# Substitutions in a minibinder against chromophore lyase CpcS/CpeS

The target is chromophore lyase CpcS/CpeS from Limnothrix.

Target sequence: MSTIAEFLEKCVGKWFSQRTGHNLTDRKSVLGKGDLWMETLTADAPEAIALCQKYGADPQAIAAGLKMRWEAITASPNKELGSSVLLALAPDPSGAGPLLATPGSNGQPQPGRYSFGSDGALWITLPVEGGWIEERIWFASDNLRFRSSTTTRSGGPTFASFCSEIRMGVTPPKA

Starting binder sequence: GLEDFFKELDRDLEEITRLYADDPEFLELFKEVSEAQAKFIRKWGASDSPIKRILAIIAQENIKWSVEEAKKEKQ

A model of the two together, with the target as the first chain:
């Protein structure tokens, strides 16, 4: 079973991401693809310290950090095009723990959580306005990653999506 | 039904093989991707959880989108 630090290290790289999703309230489909860059973030990085300050968390509790940047080919009006930071804080004996994420449109941050399933997949729960996102992340191979996601609000699931992500080489392919 | 859903998945996988038959590097990559997706789709598509079945449908749409994009490039 991987630690959170080992799992996030496997996430490092440039990825081509292809996402399909359903808005479950109006039954419309969403399609999107784009590039996603992930790199580790050390506990002493300015972004990590700043995020801990926003949550009132101790930077010495950081177990692993990840900085993400993305460019979407198809974007929704509410999709953040740019960057985000994740900080996994120290795990409990089960390997689960708090997760800090760059606040989106919510404003007042509440920590999420991470945990591992018996199959080794990483489960993430992140609060959002009026509900939460649950995301499951797993590797089929070192260069092939999948993510499934649901957003749940007071009336039940409102959105579901699946991403297929392929690790790119060090030089982007020419058009 | 569920049996029809899995038959359609099999057809999509066969179509990927056909569309990339003359590009073995891309065929190997896309076969690896689609077969790994299909493993997930079969497991969750047979689940008694409605949200897992929805996620399986959404994941199969990911394969269908790749097939449609490949057809456009072969035109």
């Amino acid at each position: 079973m991987s630690t959170i630090a080992e799992f996030l290290e496997k996430c490092v790289g440039k990825w081509f991401s292809q996402r399909t999703g359903h808005n479950l309230t109006d039954r419309k489909s969403v399609l999107g693809k784009g590039d996603l860059w992930m790199e580790t973030l050390t506990a002493d990085a300015p972004e990590a310290i700043a995020l801990c300050q926003k949550y009132g968390a101790d930077p010495q509790a950081i177990a692993a950090g990840l900085k993400m940047r993305w460019e979407a080919i198809t974007a929704s009006p509410n999709k953040e095009l740019g960057s985000s930071v994740l900080l996994a804080l120290a795990p409990d004996p089960s390997g689960a723990g708090p997760l800090l994420a760059t606040p989106g449109s919510n404003g007042q941050p509440q920590p999420g959580r991470y945990s591992f399933g018996s199959d080794g997949a990483l489960w993430i729960t992140l609060p959002v306005e009026g509900g939460w996102i649950e995301e499951r992340i797993w590797f089929a191979s070192d260069n092939l990653r999948f993510r499934s996601s649901t957003t749940t609000r007071s009336g039940g699931p409102t959105f579901a999506s699946f991403c297929s992500e392929i690790r790119m080489g060090v030089t982007p392919p020419k058009a | 039904g569920l049996e029809d859903f899995f038959k359609e998945l099999d057809r999509d996988l066969e179509e990927i093989t056909r569309l990339y038959a003359d590009d073995p590097e891309f065929l190997e990559l896309f076969k690896e991707v689609s077969e790994a997706q299909a493993k997930f789709i079969r497991k969750w598509g047979a689940s008694d959880s409605p949200i897992k079945r929805i996620l399986a449908i959404i994941a199969q749409e990911n394969i269908k989108w790749s097939v449609e994009e490949a057809k456009k490039e072969k035109q």

All the structures and binding effects described here are computed predictions, not laboratory measurements.

## Trp65→Phe

Taken on its own, Trp65→Phe appears to be binding-neutral in the prediction. Trp65, on the binder's third helix, lies against the target's Gln18, Leu31, Gly32 and Lys33, and Phe reaches the same residues. A single aromatic ring seems sufficient to cover this patch. The starting design remains the running best.

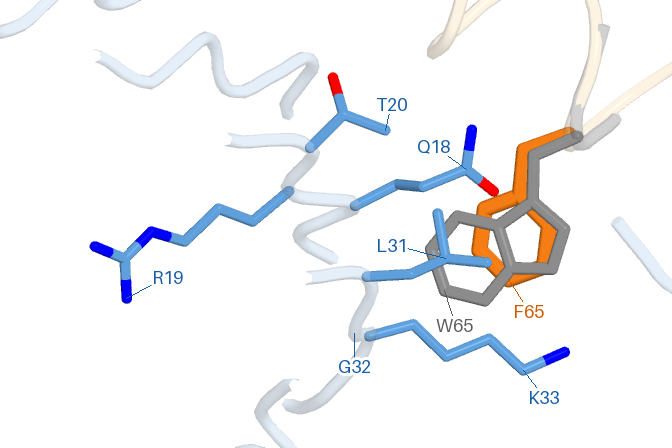
Trp65→Phe beside target Gln18, Leu31, Gly32 and Lys33, with the old side chain gray, the new one orange and target residues blue. These views use one predicted model apiece and draw its polar contacts as dashes; the text goes by what most predictions agree on, which may be fewer bonds.

## Ile63→Leu + Ser66→Thr

For this binder, Ile63→Leu + Ser66→Thr is predicted to make little difference to binding. Both positions are on helix 3. Neither Ile nor Leu at 63 has lasting contact with the target, while Thr66 retains a hydroxyl and the hydrogen bond that Ser makes to target Gln18. The pair is not carried forward.

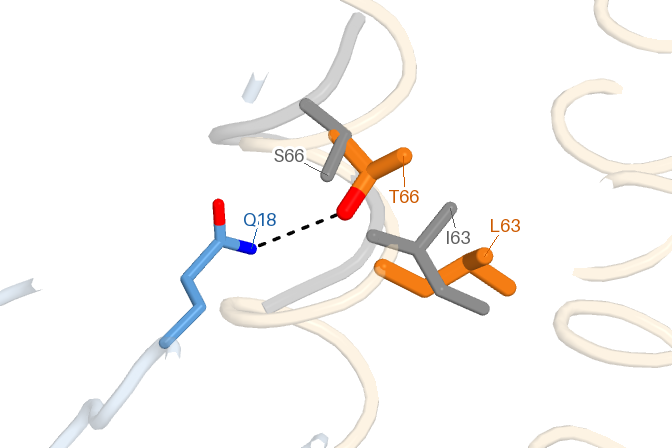
Ile63→Leu + Ser66→Thr, shown with target Gln18.

## Ala59→Leu

Our model suggests that Ala59→Leu severely hinders recognition of the target. Ala59, in helix 3, rests against target Phe162. Leu does too, but binder Phe40 and Ile58 both lose that ring, and Ile58 also loses its backbone hydrogen bond to target Thr20. New contacts elsewhere, including a bond from binder Gln37 to target Ser164, do not compensate. The larger side chain probably crowds its neighbors out of place, so Ala stays.

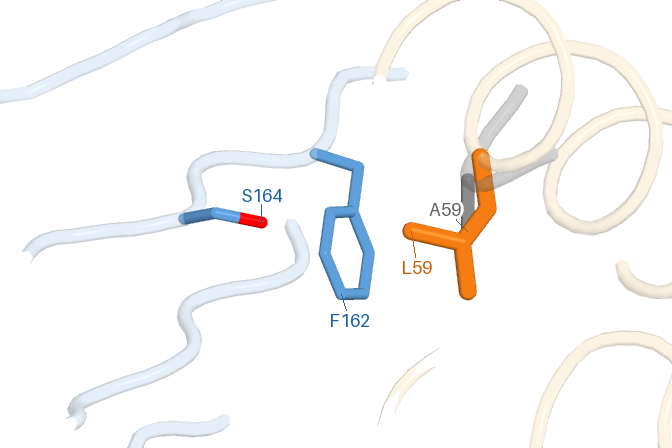
Ala59→Leu near target Phe162 and Ser164.

## Glu32→Asp + Glu69→Asp

Once Glu32→Asp + Glu69→Asp is made, the modelled interaction with the target is undermined. Each side chain keeps its charge but becomes a carbon shorter. On helix 3, Asp69 still forms the salt bridge with target Lys33. On helix 2, Asp32 gives up Glu's hydrogen bond to target Ser141 and only grazes Leu144. Lost reach at 32 is a plausible cause, though the pair does not isolate it. Both glutamates stay.

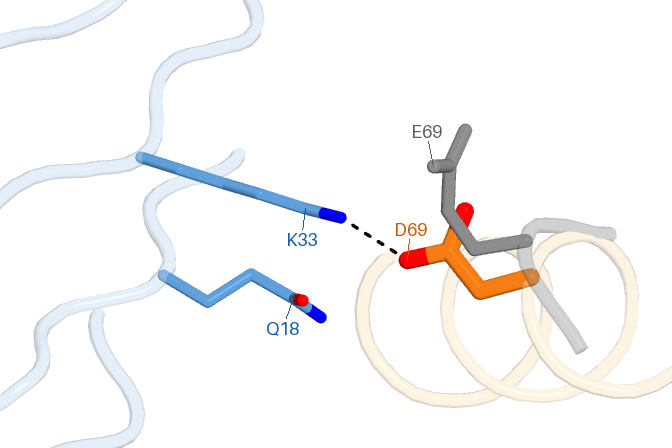
Glu69→Asp with target Gln18 and Lys33.

## Val33→Thr + Phe40→Met

When you put Val33→Thr + Phe40→Met into the binder, predicted affinity for the target falls. Both sit on helix 2. Val33 touches target Leu144 and Ile166, whereas the more polar Thr holds only Leu144. Met40 still meets target Trp138 and Phe162, as Phe does, but offers them no ring. Either substitution could weaken the hydrophobic packing, and neither is kept.

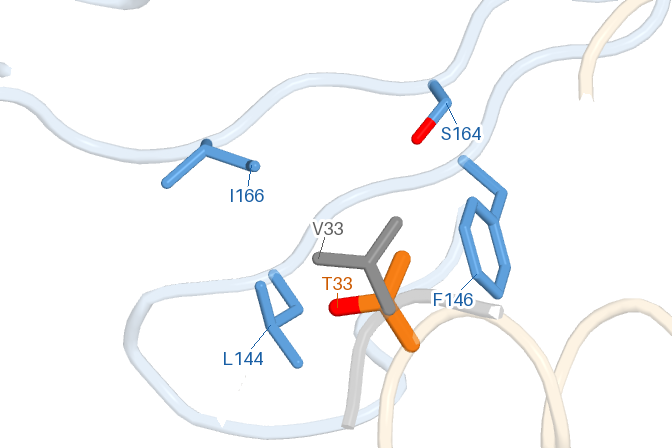
Val33→Thr among target Leu144, Phe146, Ser164 and Ile166.

## Ala59→Pro

Taken on its own, Ala59→Pro appears to strongly disfavor binding in the model. Pro still touches target Phe162, but contacts slip along helix 3: binder Ile51 leaves target Thr150, Leu55 leaves Ser148, and Ile58 loses its backbone bond to Thr20. Proline lacks the amide hydrogen needed within a helix, so distortion is a likely explanation. The running best is unchanged.

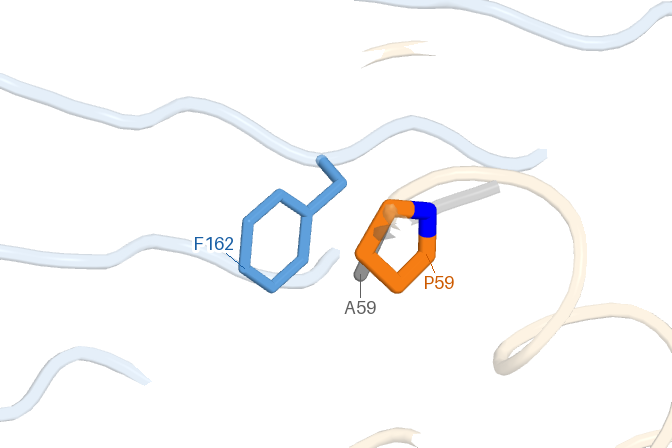
Ala59→Pro next to target Phe162.

## Ala59→Glu

For this binder, Ala59→Glu is predicted to hinder binding severely. The complex no longer settles into a reliable arrangement, so there are no new contacts to interpret. Presumably a longer, charged side chain is a poor fit where Ala's methyl meets target Phe162, since burying a carboxylate without a partner is costly. Ala stays again.

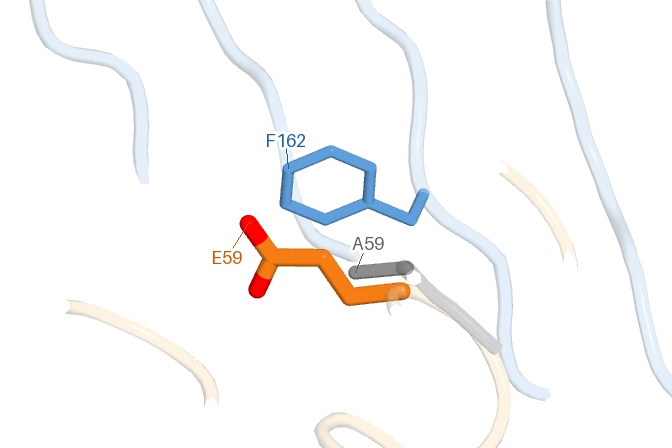
Ala59→Glu and target Phe162.

## Ala36→Phe + Ile51→Leu

Our model suggests that Ala36→Phe + Ile51→Leu greatly impairs recognition of the target. Ala36 on helix 2 touches target Phe146, and Phe extends this to Trp138 and Ala140. Leu51 on helix 3 keeps Ile's partners, target Thr150 and Pro157.

The damage shows up elsewhere: binder Ile58 loses its backbone bond to target Thr20, and binder Asn62 loses some of its hydrogen bonding to target Gln18. The added ring may wedge the binder out of position, although Leu51 cannot be cleared of blame. The pair is dropped.

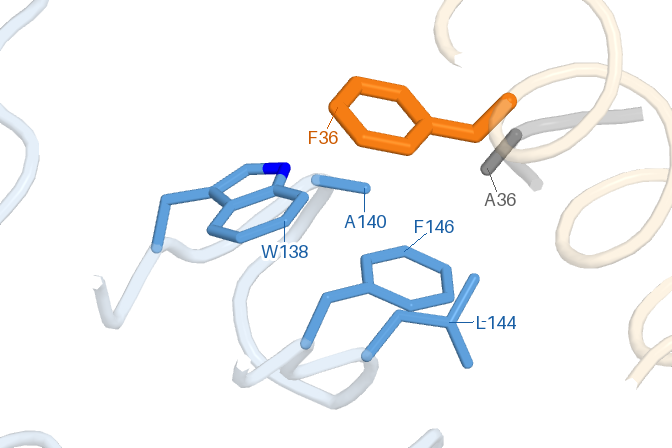
Ala36→Phe among target Trp138, Ala140, Leu144 and Phe146.

## Glu32→Gln + Asn62→Ala

Once Glu32→Gln + Asn62→Ala is made, the predicted interaction is badly undermined. Asn62, on helix 3, hydrogen-bonds to target Gln18 and Thr20 and to the backbone of Gln18 and Phe162. Ala has no side-chain amide and merely brushes Thr20. Nearby, binder Ile58, Glu61 and Ser66 also lose hydrogen bonds to the target.

This suggests that Asn62 organizes a polar network. However, Gln32 loses the bond to target Ser141 as well, so the cost may be shared. Neither substitution is kept.

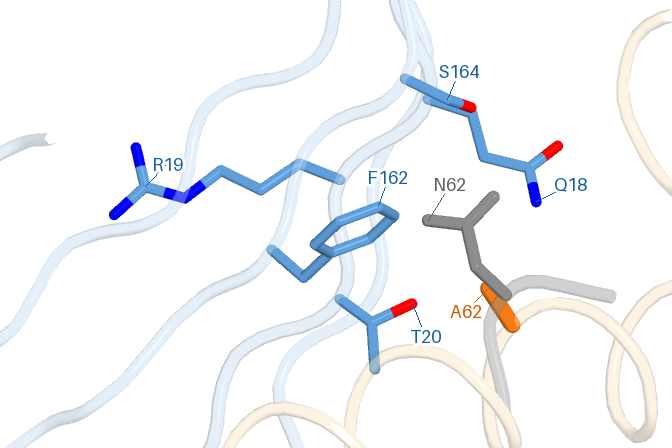
Asn62→Ala with target Gln18, Thr20, Phe162 and Ser164.

## Val33→Arg

When you put Val33→Arg into the binder, computed affinity for the target rises. Arg keeps Val's contacts with target Leu144 and Ile166 and adds Phe146. Other helix 2 residues gain contacts too: Phe26 with target Thr171, Phe30 with Ile166, and Glu32 with Leu144.

Arginine's charge sits at the end of a long hydrocarbon stem, which probably lets it cover this greasy patch while keeping its tip solvated. That would fit the polar but short Thr covering less of it. This candidate becomes the running best.

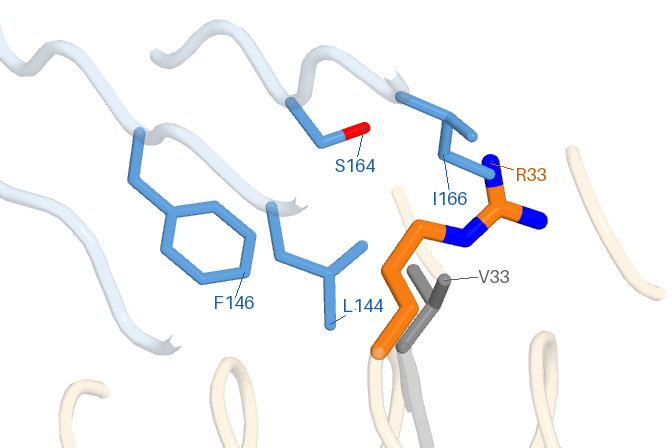
Val33→Arg beside target Leu144, Phe146, Ser164 and Ile166.

## Asn62→Gln

Taken on its own, Asn62→Gln is predicted to disfavor binding. Gln still hydrogen-bonds to the backbone of target Gln18 and Phe162, and to Ser164, which Asn also reaches in the running best. It loses Asn's other bonds to Gln18 and its bond to Thr20, though binder Arg33 picks up a bond to Gln18. The site seems to need an amide at just the right distance, and an extra carbon spoils the fit. Asn stays.

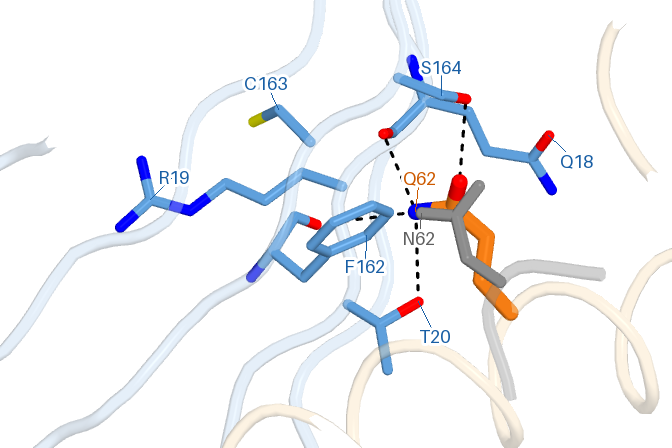
Asn62→Gln among target Gln18, Thr20, Phe162 and Ser164.

## Gln37→Ile + Ala59→Phe

For this binder, Gln37→Ile + Ala59→Phe is expected to hinder binding. Ile37 on helix 2 keeps Gln's contacts with target Phe146 and Phe162, and Phe59 still meets Phe162. Binder Arg33 gains contacts, but binder Phe26, Phe30 and Phe40 come away from target Thr171, Ile166 and Ser148, respectively.

Crowding at 59 would agree with the earlier candidates. Yet this loss is milder than with the smaller Leu, so size cannot be the whole story, and both Ile37 and Arg33 complicate the comparison. The pair is set aside.

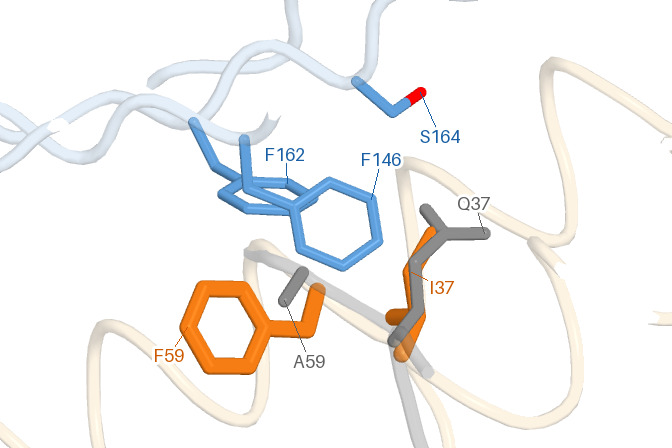
Gln37→Ile + Ala59→Phe near target Phe146, Phe162 and Ser164.

## Trp44→Tyr + Ile54→Glu

Our model suggests that Trp44→Tyr + Ile54→Glu enhances recognition of the target. On helix 3, Ile54 only skims target Leu24 and Ala160, whereas Glu lies against Leu24 and hydrogen-bonds to His22. On helix 2, Trp44 leans on target Arg136, while the smaller Tyr makes only glancing contact with Arg136 and Trp123. Binder Arg33 gains a bond to target Gln18, and a few other contacts fade.

A carboxylate paired with histidine is an appealing explanation, but the gain belongs to the two substitutions together. Both join Arg33 in the running best.

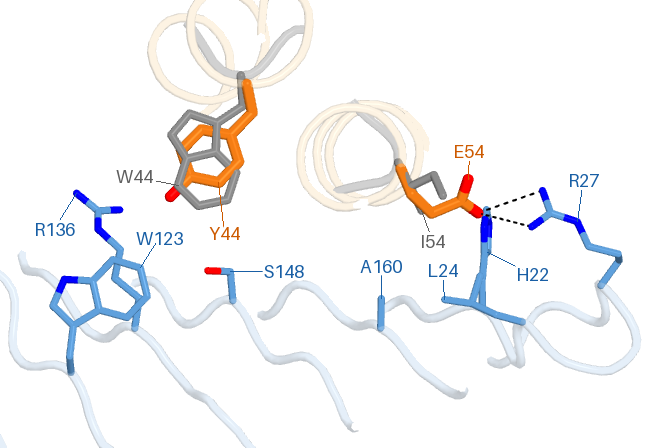
Trp44→Tyr + Ile54→Glu with target His22, Leu24, Trp123, Arg136 and Ala160.

## Gln37→Arg

Once Gln37→Arg is made, the predicted interaction is about the same as in the running best. Arg lies against target Phe146 and Phe162 just as Gln does, probably because either stem can cover those rings. Elsewhere, binder Glu61 gains contact with target Thr20, and binder Ser66 loses its bond to target Gln18. Gln is retained.

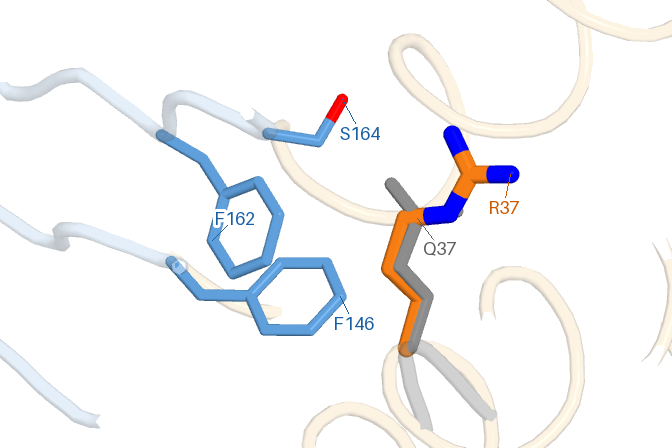
Gln37→Arg near target Phe146, Phe162 and Ser164.

## Glu73→Asp

When you put Glu73→Asp into the binder, modelled affinity for the target holds. Position 73 is near the end of helix 3, and neither side chain makes persistent contact with the target. Shortening it has no evident interaction to disturb, and Glu stays.

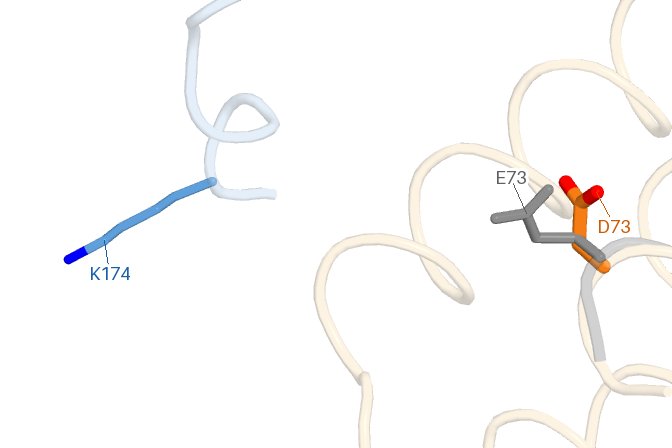
Glu73→Asp shown with target Lys174.

## Glu25→Asp + Phe40→Tyr

Taken as a pair, Glu25→Asp + Phe40→Tyr appears binding-neutral in the prediction. Early in helix 2, Glu25 hardly touches target Thr171, and Asp has no regular partner. Tyr40 keeps Phe's contacts with target Trp138, Ser148 and Phe162, although binder Leu55 leaves Ser148. The site seems to accept an added hydroxyl on the ring. The running best is unchanged.

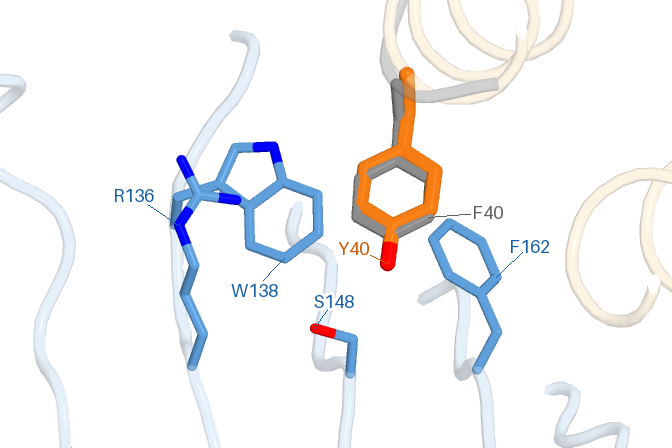
Phe40→Tyr among target Arg136, Trp138, Ser148 and Phe162.

## The final design

The best design overall carries Val33→Arg + Trp44→Tyr + Ile54→Glu. It is predicted to bind far better than the starting design, and its interface is modelled with confidence.

Final sequence: GLEDFFKELDRDLEEITRLYADDPEFLELFKERSEAQAKFIRKYGASDSPIKRELAIIAQENIKWSVEEAKKEKQ

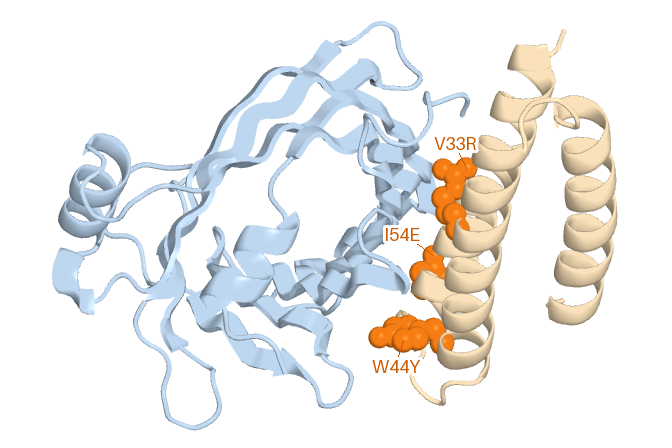
The whole final complex, with the target pale blue, the binder pale orange and side chains that differ from the start as orange spheres.

## What this target wants from a binder

The predictions favor two helices lying across the target's strands, centered on its Phe162. Binder Gln37, Phe40, Ile58, Ala59 and Asn62 all meet that ring. Keep Ala at 59, since bulkier, charged and helix-breaking replacements all appear in weaker candidates. Keep Asn at 62, where even Gln fits the polar network around target Gln18 and Thr20 less well.

Along helix 2, the predictions favor Arg's long side chain at 33, covering target Leu144, Phe146 and Ile166. Position 37 accepts Gln or Arg, and 40 accepts Phe or Tyr. On less direct evidence from paired substitutions, keep Ala at 36 and Glu at 32 for the bond to target Ser141, and be wary of Thr33 or Met40.

On helix 3, Glu54 facing target His22 is favored in combination with Tyr44 on helix 2. Position 65 works with Trp or Phe and 66 with Ser or Thr, while an acid at 69 pairs with target Lys33. Conservative substitutions at 25, 63 and 73 seem to matter little. Above all, avoid added bulk that disturbs the hydrogen bonds of binder Ile58 and Asn62, even when it brings new contacts of its own.